# Editing a nanobody against a Vibrio chalcone isomerase domain-containing protein

The target is a chalcone isomerase domain-containing protein from Vibrio, and the binder is a nanobody.

Target, numbered sequentially: MDMNKLMVIACLVWISSAANATQPSSNEWRGWATVGEAQLSMLFFDIYQSELLSPSGSYSVEQDVTPHPLALSITYQRDISQKQLLDATVDQWQKLGFNGTDTVLWADTLSTIFPDIEEGHNITYVTNGQQGQFFHADQASSSKLIGVIEDEAFNDAFLSIWLSPNTDYPKLRQGLIGNNR

Starting nanobody, also numbered sequentially rather than by an antibody scheme: EVQLQASGGGFVQPGGSLRLSCAASGYTSGIKIIGWFRQAPGKEREFVSAILAIYTGDTYYADSVKGRFTISRDNSKNTVYLQMNSLRAEDTATYYCAPRFRPDGSNDLDEFDYWGQGTQVTVSS

Co-folded model of the target and the binder:
Amino acid sequence: MDMNKLMVIACLVWISSAANATQPSSNEWRGWATVGEAQLSMLFFDIYQSELLSPSGSYSVEQDVTPHPLALSITYQRDISQKQLLDATVDQWQKLGFNGTDTVLWADTLSTIFPDIEEGHNITYVTNGQQGQFFHADQASSSKLIGVIEDEAFNDAFLSIWLSPNTDYPKLRQGLIGNNR
Amino acid sequence: EVQLQASGGGFVQPGGSLRLSCAASGYTSGIKIIGWFRQAPGKEREFVSAILAIYTGDTYYADSVKGRFTISRDNSKNTVYLQMNSLRAEDTATYYCAPRFRPDGSNDLDEFDYWGQGTQVTVSS
């Protein structure tokens, strides 16, 4: 009887695999609380669904439109090329009044990070205020790190597209910051 | 100030075709959507078609015109077209084009701006 237990113990030691623990699919932002959610639609054109996350699910700091840490997760509802993402991003930075030299450098950085997007794909930006990380998922359950941002000014400028009181997306902002009532 | 002017209307027999043009002049920066609308006498203005001026340039059609009408844009001329095929008597209306600047909002049509004079399309046997 005891011989079978010893053989089982040896097999259990073999079964424990370290697996792919470096995969970002279980990273910390997936465990964060939702601050708010919002749909971007332009008339009849559904563009994306979005979610803002923080560790506590709160957003209340007004001296900084991007209180740290935050994650912004966007699931696209249509195909969008890298160029279209970059053009939309630069357009929004210009409308928010960011310095043209900075936005050129930031766009160049994004050109090495952003993919072409297919419908249903996700882009998530996560930041602690000093560093930011871009993740891409071609399916909701698999995220891949696609870029790291070391520029604190970029971090604030990028999230300001959605979170600034002066955003082109005022209804989207209200949903994202949890002010839907 | 931006101005969008519709032109190319006319008299056509049922089953015929027309191409309308929407020429933009003035300050066009910030237009997100260009839409075609129509209004028959005694009726409310109705949506016909729209094209995204940003992102992919996707198009949308009212069910009543889908498969018969095609919206397109010539970016080099700041002009949007509405190709109308297989025209019917119920397509008779004044046609308007109008810009929309606000990217988010309700899905209803309230946020289209300045409407211009429009162009008359008459489909009659």

Every structure and every outcome below is computed by a structure prediction model, and none has been tested in the laboratory.

## T59Y and D104N

The starting design is the first incumbent. Its T59, in CDR2, only grazes the target's F45. Its D104, in CDR3, lies against the target's Y169 and K171, and its side chain hydrogen-bonds to the backbone of K171 and L172. The edits make T59 a large aromatic and D104 its neutral amide.

When T59Y and D104N are introduced together, predicted binding to the target is weakened, so the incumbent stays. The model does not settle on a placement for this mutant, so no new contacts can be read. Losing the negative charge near the target's K171 may contribute, but T59Y could matter too.

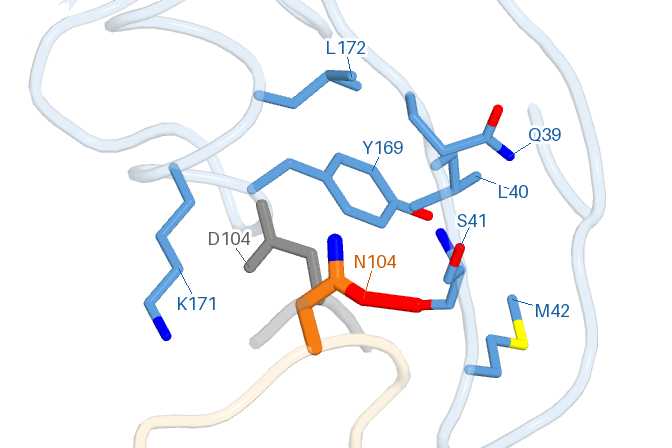
D104N, with the target's Q39, L40, S41, M42, Y169, K171 and L172; the old side chain is gray, the new one orange and the target blue. These views use one predicted model apiece and draw its polar contacts as dashes; the text follows the consensus of the predictions, so the two can differ.

## I33D and T56D

I33, in CDR1, sits against three hydrophobic target residues: M42, L43 and F45. T56, in CDR2, lies at the edge of the target's R78, D79, I80 and Q84. Both become aspartate.

Computed I33D with T56D versus the incumbent: strongly negative for binding. The incumbent stays, and again the mutant has no reliable pose. A likely reason is that a charged side chain at 33 suits a greasy surface poorly, though the pair is not separated here.

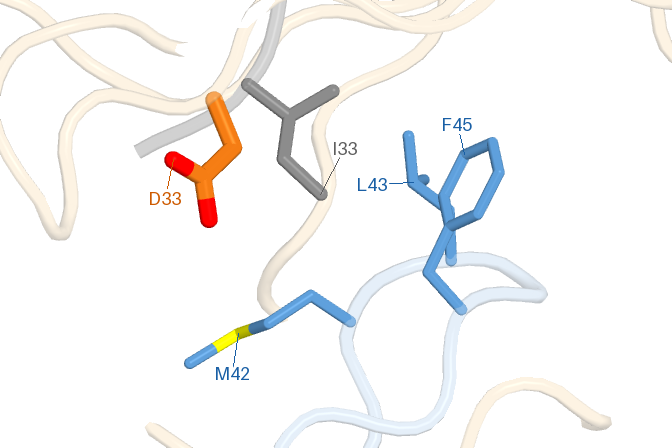
I33D, with the target's M42, L43 and F45.

## G105A

G105, in CDR3, makes only slight contact with the target's S41 and K171. Alanine adds a single methyl group.

Versus the incumbent, the G105A mutant is probably an equally good binder, and the incumbent is kept. A105 now shares a backbone-to-backbone hydrogen bond with the target's S41, yet this brings no predicted gain.

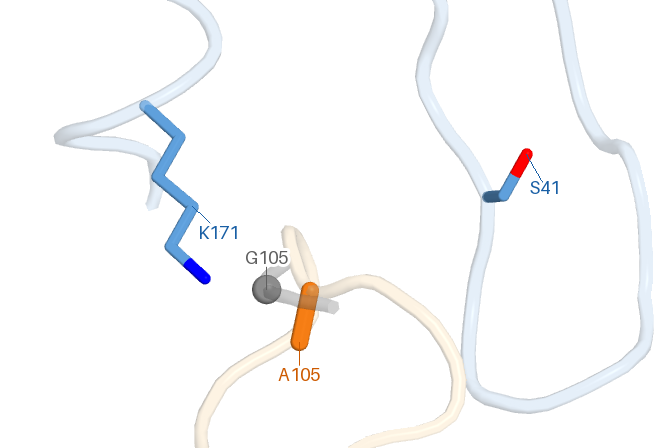
G105A, with the target's S41 and K171.

## R100Y

R100, in CDR3, just brushes the target's L43. The edit trades a long, charged side chain for an aromatic one.

The R100Y mutant's predicted grip on the target is tighter than before, and it becomes the new incumbent. Y100 rests firmly on L43, and the binder's unchanged T56 now contacts the target's D79. An aromatic ring probably suits a leucine better than a charged group does.

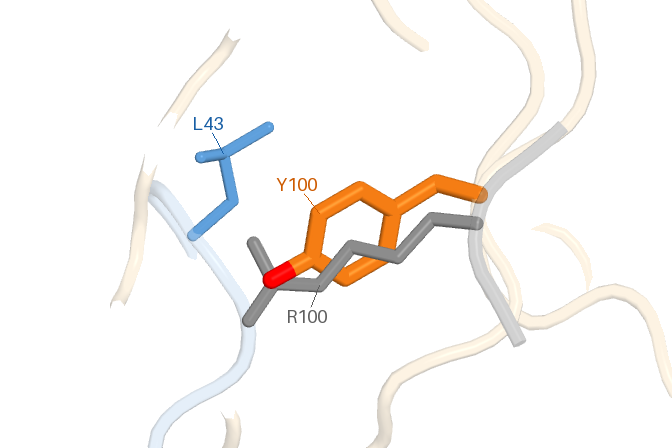
R100Y, with the target's L43.

## I33L and F112W

I33 still covers the target's M42, L43 and F45. F112, in CDR3, lies on L43. Both edits keep the side chains hydrophobic while changing shape or size.

When I33L and F112W are introduced into the incumbent, predicted binding is weakened, so neither is carried forward. L33 and W112 keep the same target neighbors as the residues they replace. Elsewhere, Y55 gains contact with M42, and G105 gains a backbone hydrogen bond with S41. The contacts do not explain the loss.

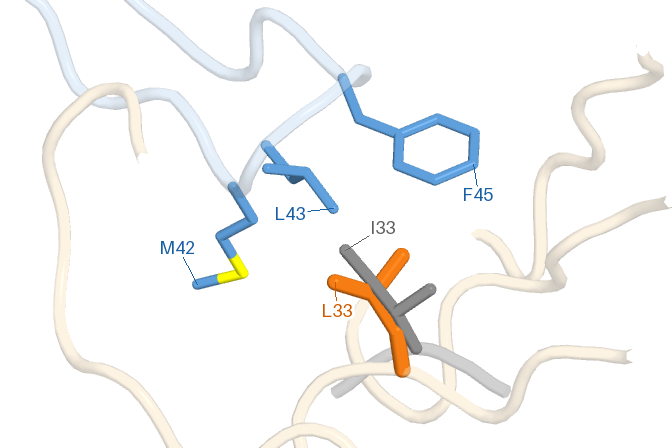
I33L, with the target's M42, L43 and F45.

## F112R

Here F112 is edited alone. In the incumbent its ring lies on the target's L43; the edit puts a positive charge there.

Computed F112R versus the incumbent: strongly negative for binding. The incumbent stays. The model finds no dependable pose, which is consistent with a charged side chain being a poor replacement for an aromatic one beside leucine.

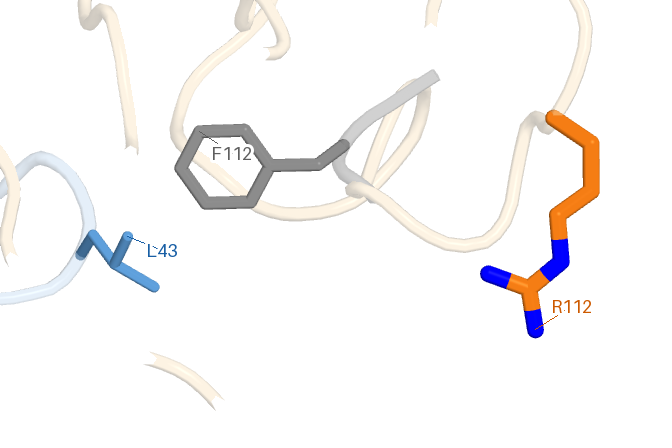
F112R, with the mutant laid onto the earlier design's pose and the target's L43 drawn.

## K32Y and I33V

K32, in CDR1, touches the target's M42 but sits near K95, which is also positive. Its neighbor I33 covers M42, L43 and F45. The edits make 32 a neutral aromatic and trim 33 slightly.

Versus the incumbent, the K32Y and I33V mutant is probably the stronger binder, and it becomes the new incumbent. Y32 keeps M42 and gains hydrogen bonds to the target's Q92, K95 and D168. V33 keeps L43 and F45 but gives up M42; I54 also loses M42, and T56 loses D79. Relief of the charge clash with K95 may help, but the two edits' shares are unknown.

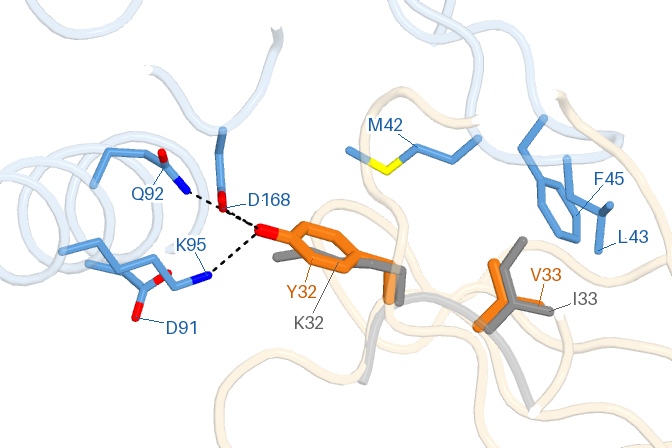
K32Y and I33V, with the target's M42, L43, F45, D91, Q92, K95 and D168.

## T56V and D58E

T56 has only light contact with the target's R78, D79, I80 and Q84. D58, also in CDR2, touches F45 and R78 and forms a salt bridge with R78. The edits make 56 hydrophobic and lengthen the acid at 58.

The T56V and D58E mutant's predicted grip on the target is looser than before, so the incumbent stays. E58 preserves both contacts and the salt bridge, while V56 keeps only faint contact with D79 and Q84. These small changes give no clear explanation.

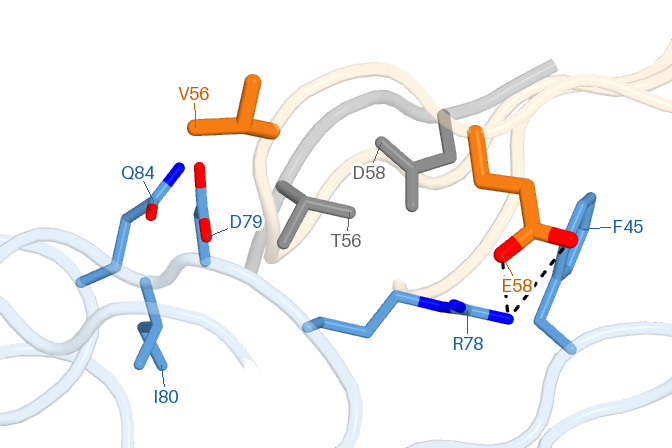
T56V and D58E, with the target's F45, R78, D79, I80 and Q84.

## P103L and S106G

P103, in CDR3, rests on the target's D168 and Y169. S106, nearby, has slight contact with K171. The edits replace the proline with a flexible hydrophobic residue and remove the serine's side chain.

When P103L and S106G are introduced into the incumbent, predicted binding is weakened, and neither is kept. Yet L103 holds the same neighbors, and G106 gains a backbone-to-backbone hydrogen bond with L43. I54 also reaches M42, and N107 reaches F44. The contacts do not account for the result.

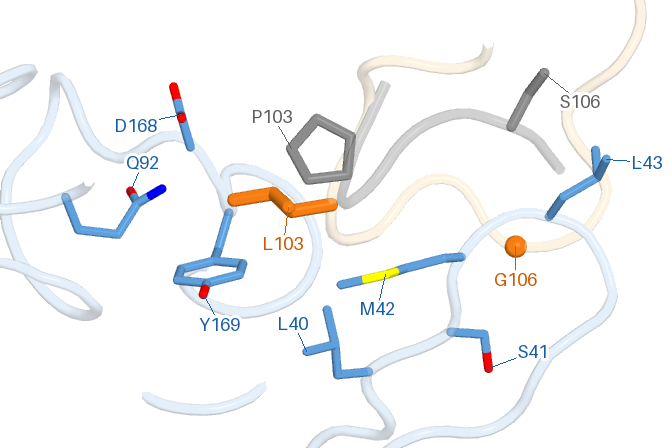
P103L and S106G, with the target's L40, S41, M42, L43, Q92, D168 and Y169.

## Y32F and D104F

Y32 touches the target's M42 and hydrogen-bonds to Q92, K95 and D168. D104 contacts L40, Y169 and K171, and its side chain hydrogen-bonds to the backbone of K171 and L172. Phenylalanine removes the polar group at each position.

Computed Y32F with D104F versus the incumbent: strongly negative for binding. The incumbent stays. F32 retains only M42, and F104 only skims K171, although P103 gains M42. The shared loss of hydrogen bonds is a plausible cause, but the mutant cannot say which position matters more.

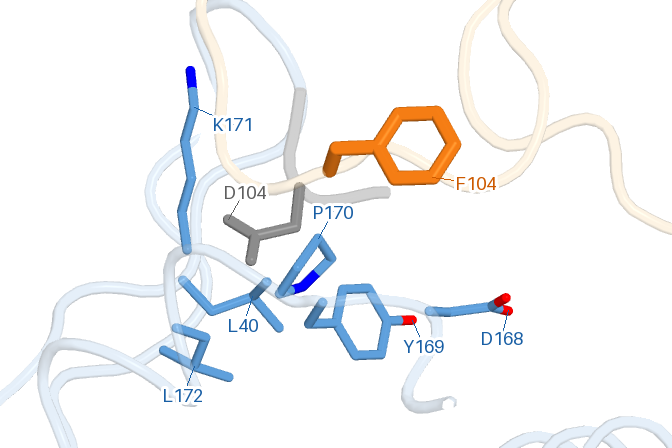
D104F, with the target's L40, D168, Y169, P170, K171 and L172.

## V33A and D108E

V33 lies on the target's L43 and F45. D108, in CDR3, touches L43 only lightly. The edits shrink the first side chain and lengthen the second.

Versus the incumbent, the V33A and D108E mutant is probably the weaker binder, and it is set aside. A33 has just a trace of contact with L43, and E108 is no more engaged than D108. A50 loses F45 and L52 loses M42, while I54 gains M42. Alanine may be too small to fill this hydrophobic spot.

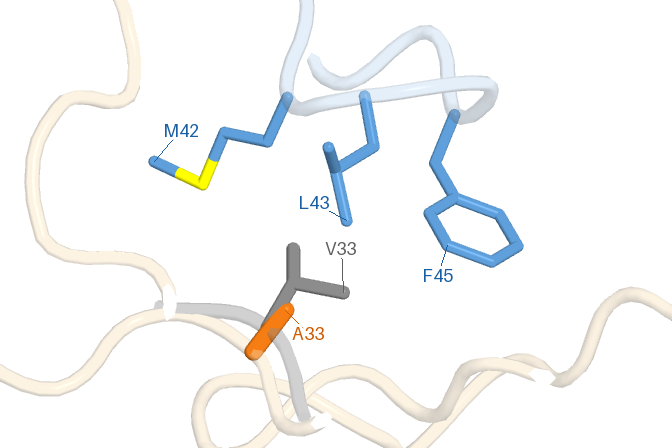
V33A, with the target's M42, L43 and F45.

## Y55V and D58E

Y55, in CDR2, reaches the target's M42, I47, I80 and A88, and its backbone hydrogen-bonds to Q84. D58 touches F45 and R78 and forms the salt bridge with R78. Valine is much smaller than tyrosine; glutamate keeps the acid.

The Y55V and D58E mutant's predicted grip on the target is far looser than before, so the incumbent stays. V55 keeps only I80 and loses the backbone hydrogen bond. E58 still touches F45 and pairs with R78. The lost bulk at 55 is the likelier cause, though D58E is not excluded.

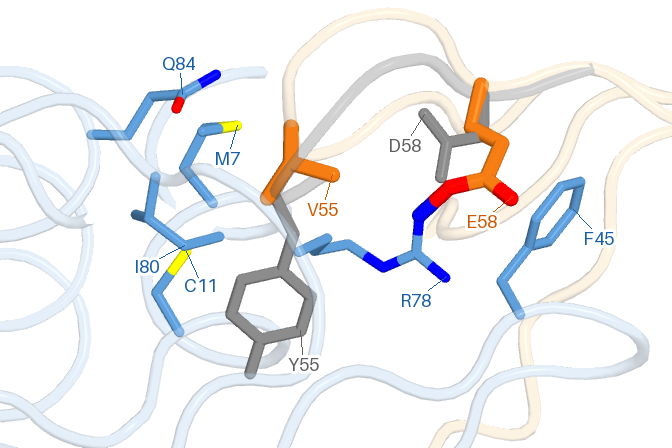
Y55V and D58E, with the old binder laid onto the new pose and the target's M7, C11, F45, R78, I80 and Q84 drawn.

## L52I and Y55L

L52, in CDR2, contacts the target's M42 and F45. Y55 has the broad contacts just described. Both edits install aliphatic side chains.

When L52I and Y55L are introduced into the incumbent, predicted binding is weakened, and neither edit is carried forward. I52 keeps F45 but not M42. L55 is left with I80 alone and lacks the backbone hydrogen bond to Q84; I54 picks up M42. Leucine seems unable to replace the larger aromatic ring, although L52I may share the blame.

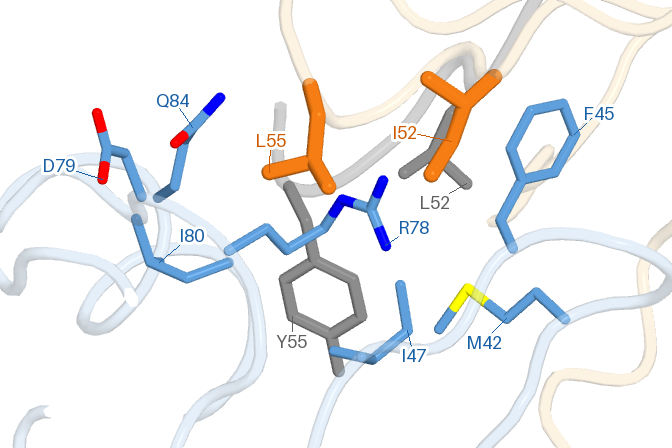
L52I and Y55L, with the target's M42, F45, I47, R78, D79, I80 and Q84.

## Y32L and N107V

Y32 combines contact with the target's M42 and hydrogen bonds to Q92, K95 and D168. N107, in CDR3, lies on L43, and its side chain hydrogen-bonds to that residue's backbone. Both edits exchange polar groups for hydrophobic ones.

Computed Y32L with N107V versus the incumbent: negative for binding. The incumbent stays. L32 keeps M42 but none of the hydrogen bonds, and V107 shifts to F44. I54 gains M42. Lost polar contacts are a reasonable explanation, without a verdict on either edit alone.

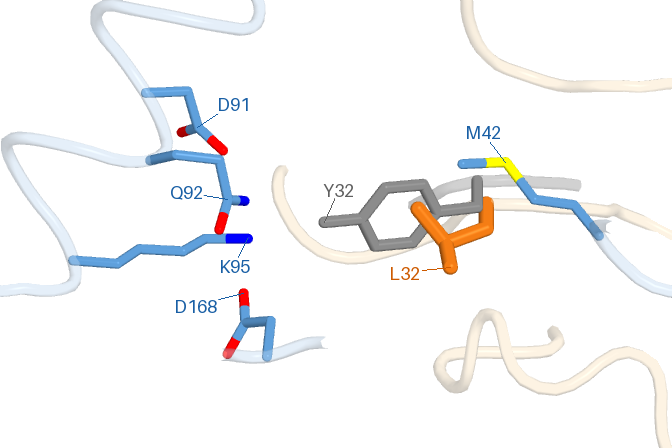
Y32L, with the target's M42, D91, Q92, K95 and D168.

## R102N and S106G

R102, in CDR3, has no lasting contact with the target. S106 has slight contact with K171. The edits remove a positive charge at 102 and a side chain at 106.

Versus the incumbent, the R102N and S106G mutant is probably the stronger binder, and it becomes the new incumbent. N102 still has no lasting contact. G106 forms a backbone-to-backbone hydrogen bond with L43, and T56 regains D79. The new hydrogen bond may help, but R102N's contribution remains open.

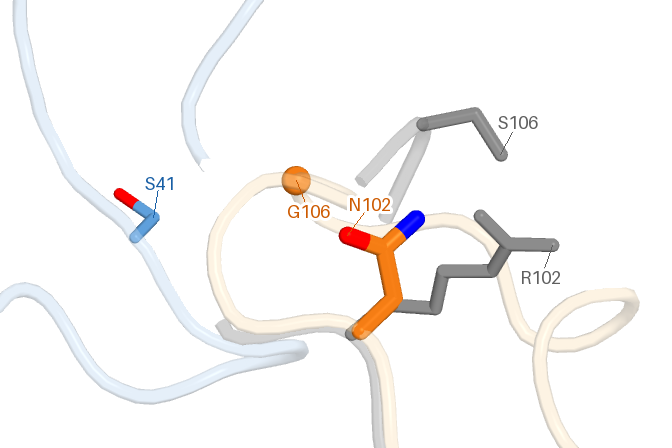
R102N and S106G, with the old binder laid onto the new pose and the target's S41 drawn.

## G30S

G30, in CDR1, has no lasting contact with the target. Serine adds a small polar side chain.

The G30S mutant's predicted grip on the target is no tighter or looser than before, so the incumbent is kept. S30 lightly meets K95, while L52 loses contact with I47. Neither change appears to matter much.

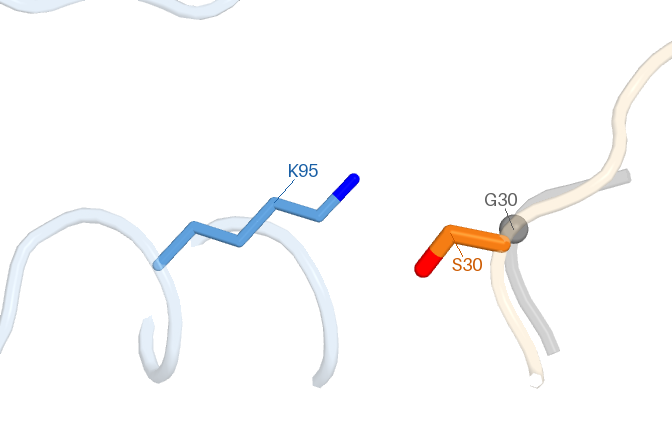
G30S, with the target's K95.

## The final design

The overall best is the incumbent carrying R100Y, K32Y, I33V, R102N and S106G, predicted to bind far better than the starting design.

Final nanobody: EVQLQASGGGFVQPGGSLRLSCAASGYTSGIYVIGWFRQAPGKEREFVSAILAIYTGDTYYADSVKGRFTISRDNSKNTVYLQMNSLRAEDTATYYCAPYFNPDGGNDLDEFDYWGQGTQVTVSS

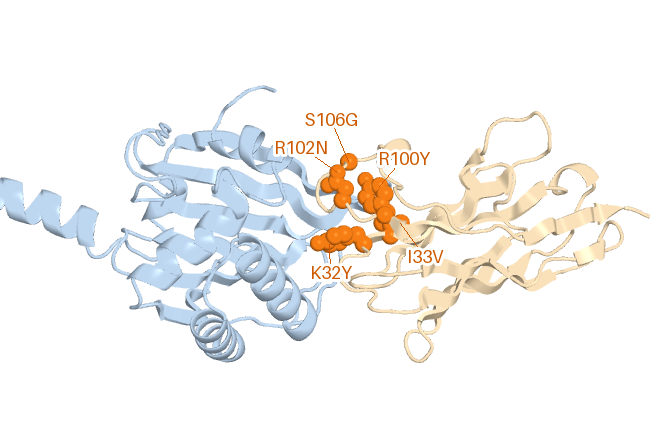
The whole final complex, with the target pale blue, the binder pale orange and the side chains that differ from the start shown as orange spheres.

## What this target wants from a binder

The predictions favor a hydrophobic center flanked by specific polar contacts. At binder position 33, a mid-sized aliphatic residue suits the target's M42, L43 and F45; aspartate, alanine and leucine all appear in weaker mutants, each alongside another edit. Positions 50 and 52 support this center with contacts to F45.

Aromatic residues are favored at three positions. Y100 and F112 meet L43, and the single edits there argue against arginine at either one. Y55 spans M42, I47 and I80, and both smaller replacements accompany losses. Tyrosine also looks best at 32, where phenylalanine and leucine fare worse in paired edits. Its hydrogen bonds are less certain, since the final model shows only its contact with M42.

At 104, aspartate is favored for its hydrogen bonds to the backbone of K171 and L172; asparagine and phenylalanine both appear in weaker mutants. At 58, an acid pairs with R78. Aspartate is the safer choice, because glutamate keeps the salt bridge but appears only in weaker mutants.

P103 and N107 are best left alone, though their edits were never tested singly. Glycine at 106 occurs in one weaker and one stronger mutant, so its value depends on company or remains unresolved. Small changes at 30 and 105 look neutral.

Above all, avoid placing charge against the hydrophobic patch, shrinking the side chains that cover it, or stripping away polar groups that meet the target's backbone. A longer contact list alone is not a reliable guide: some mutants gain contacts and are still predicted to bind less well.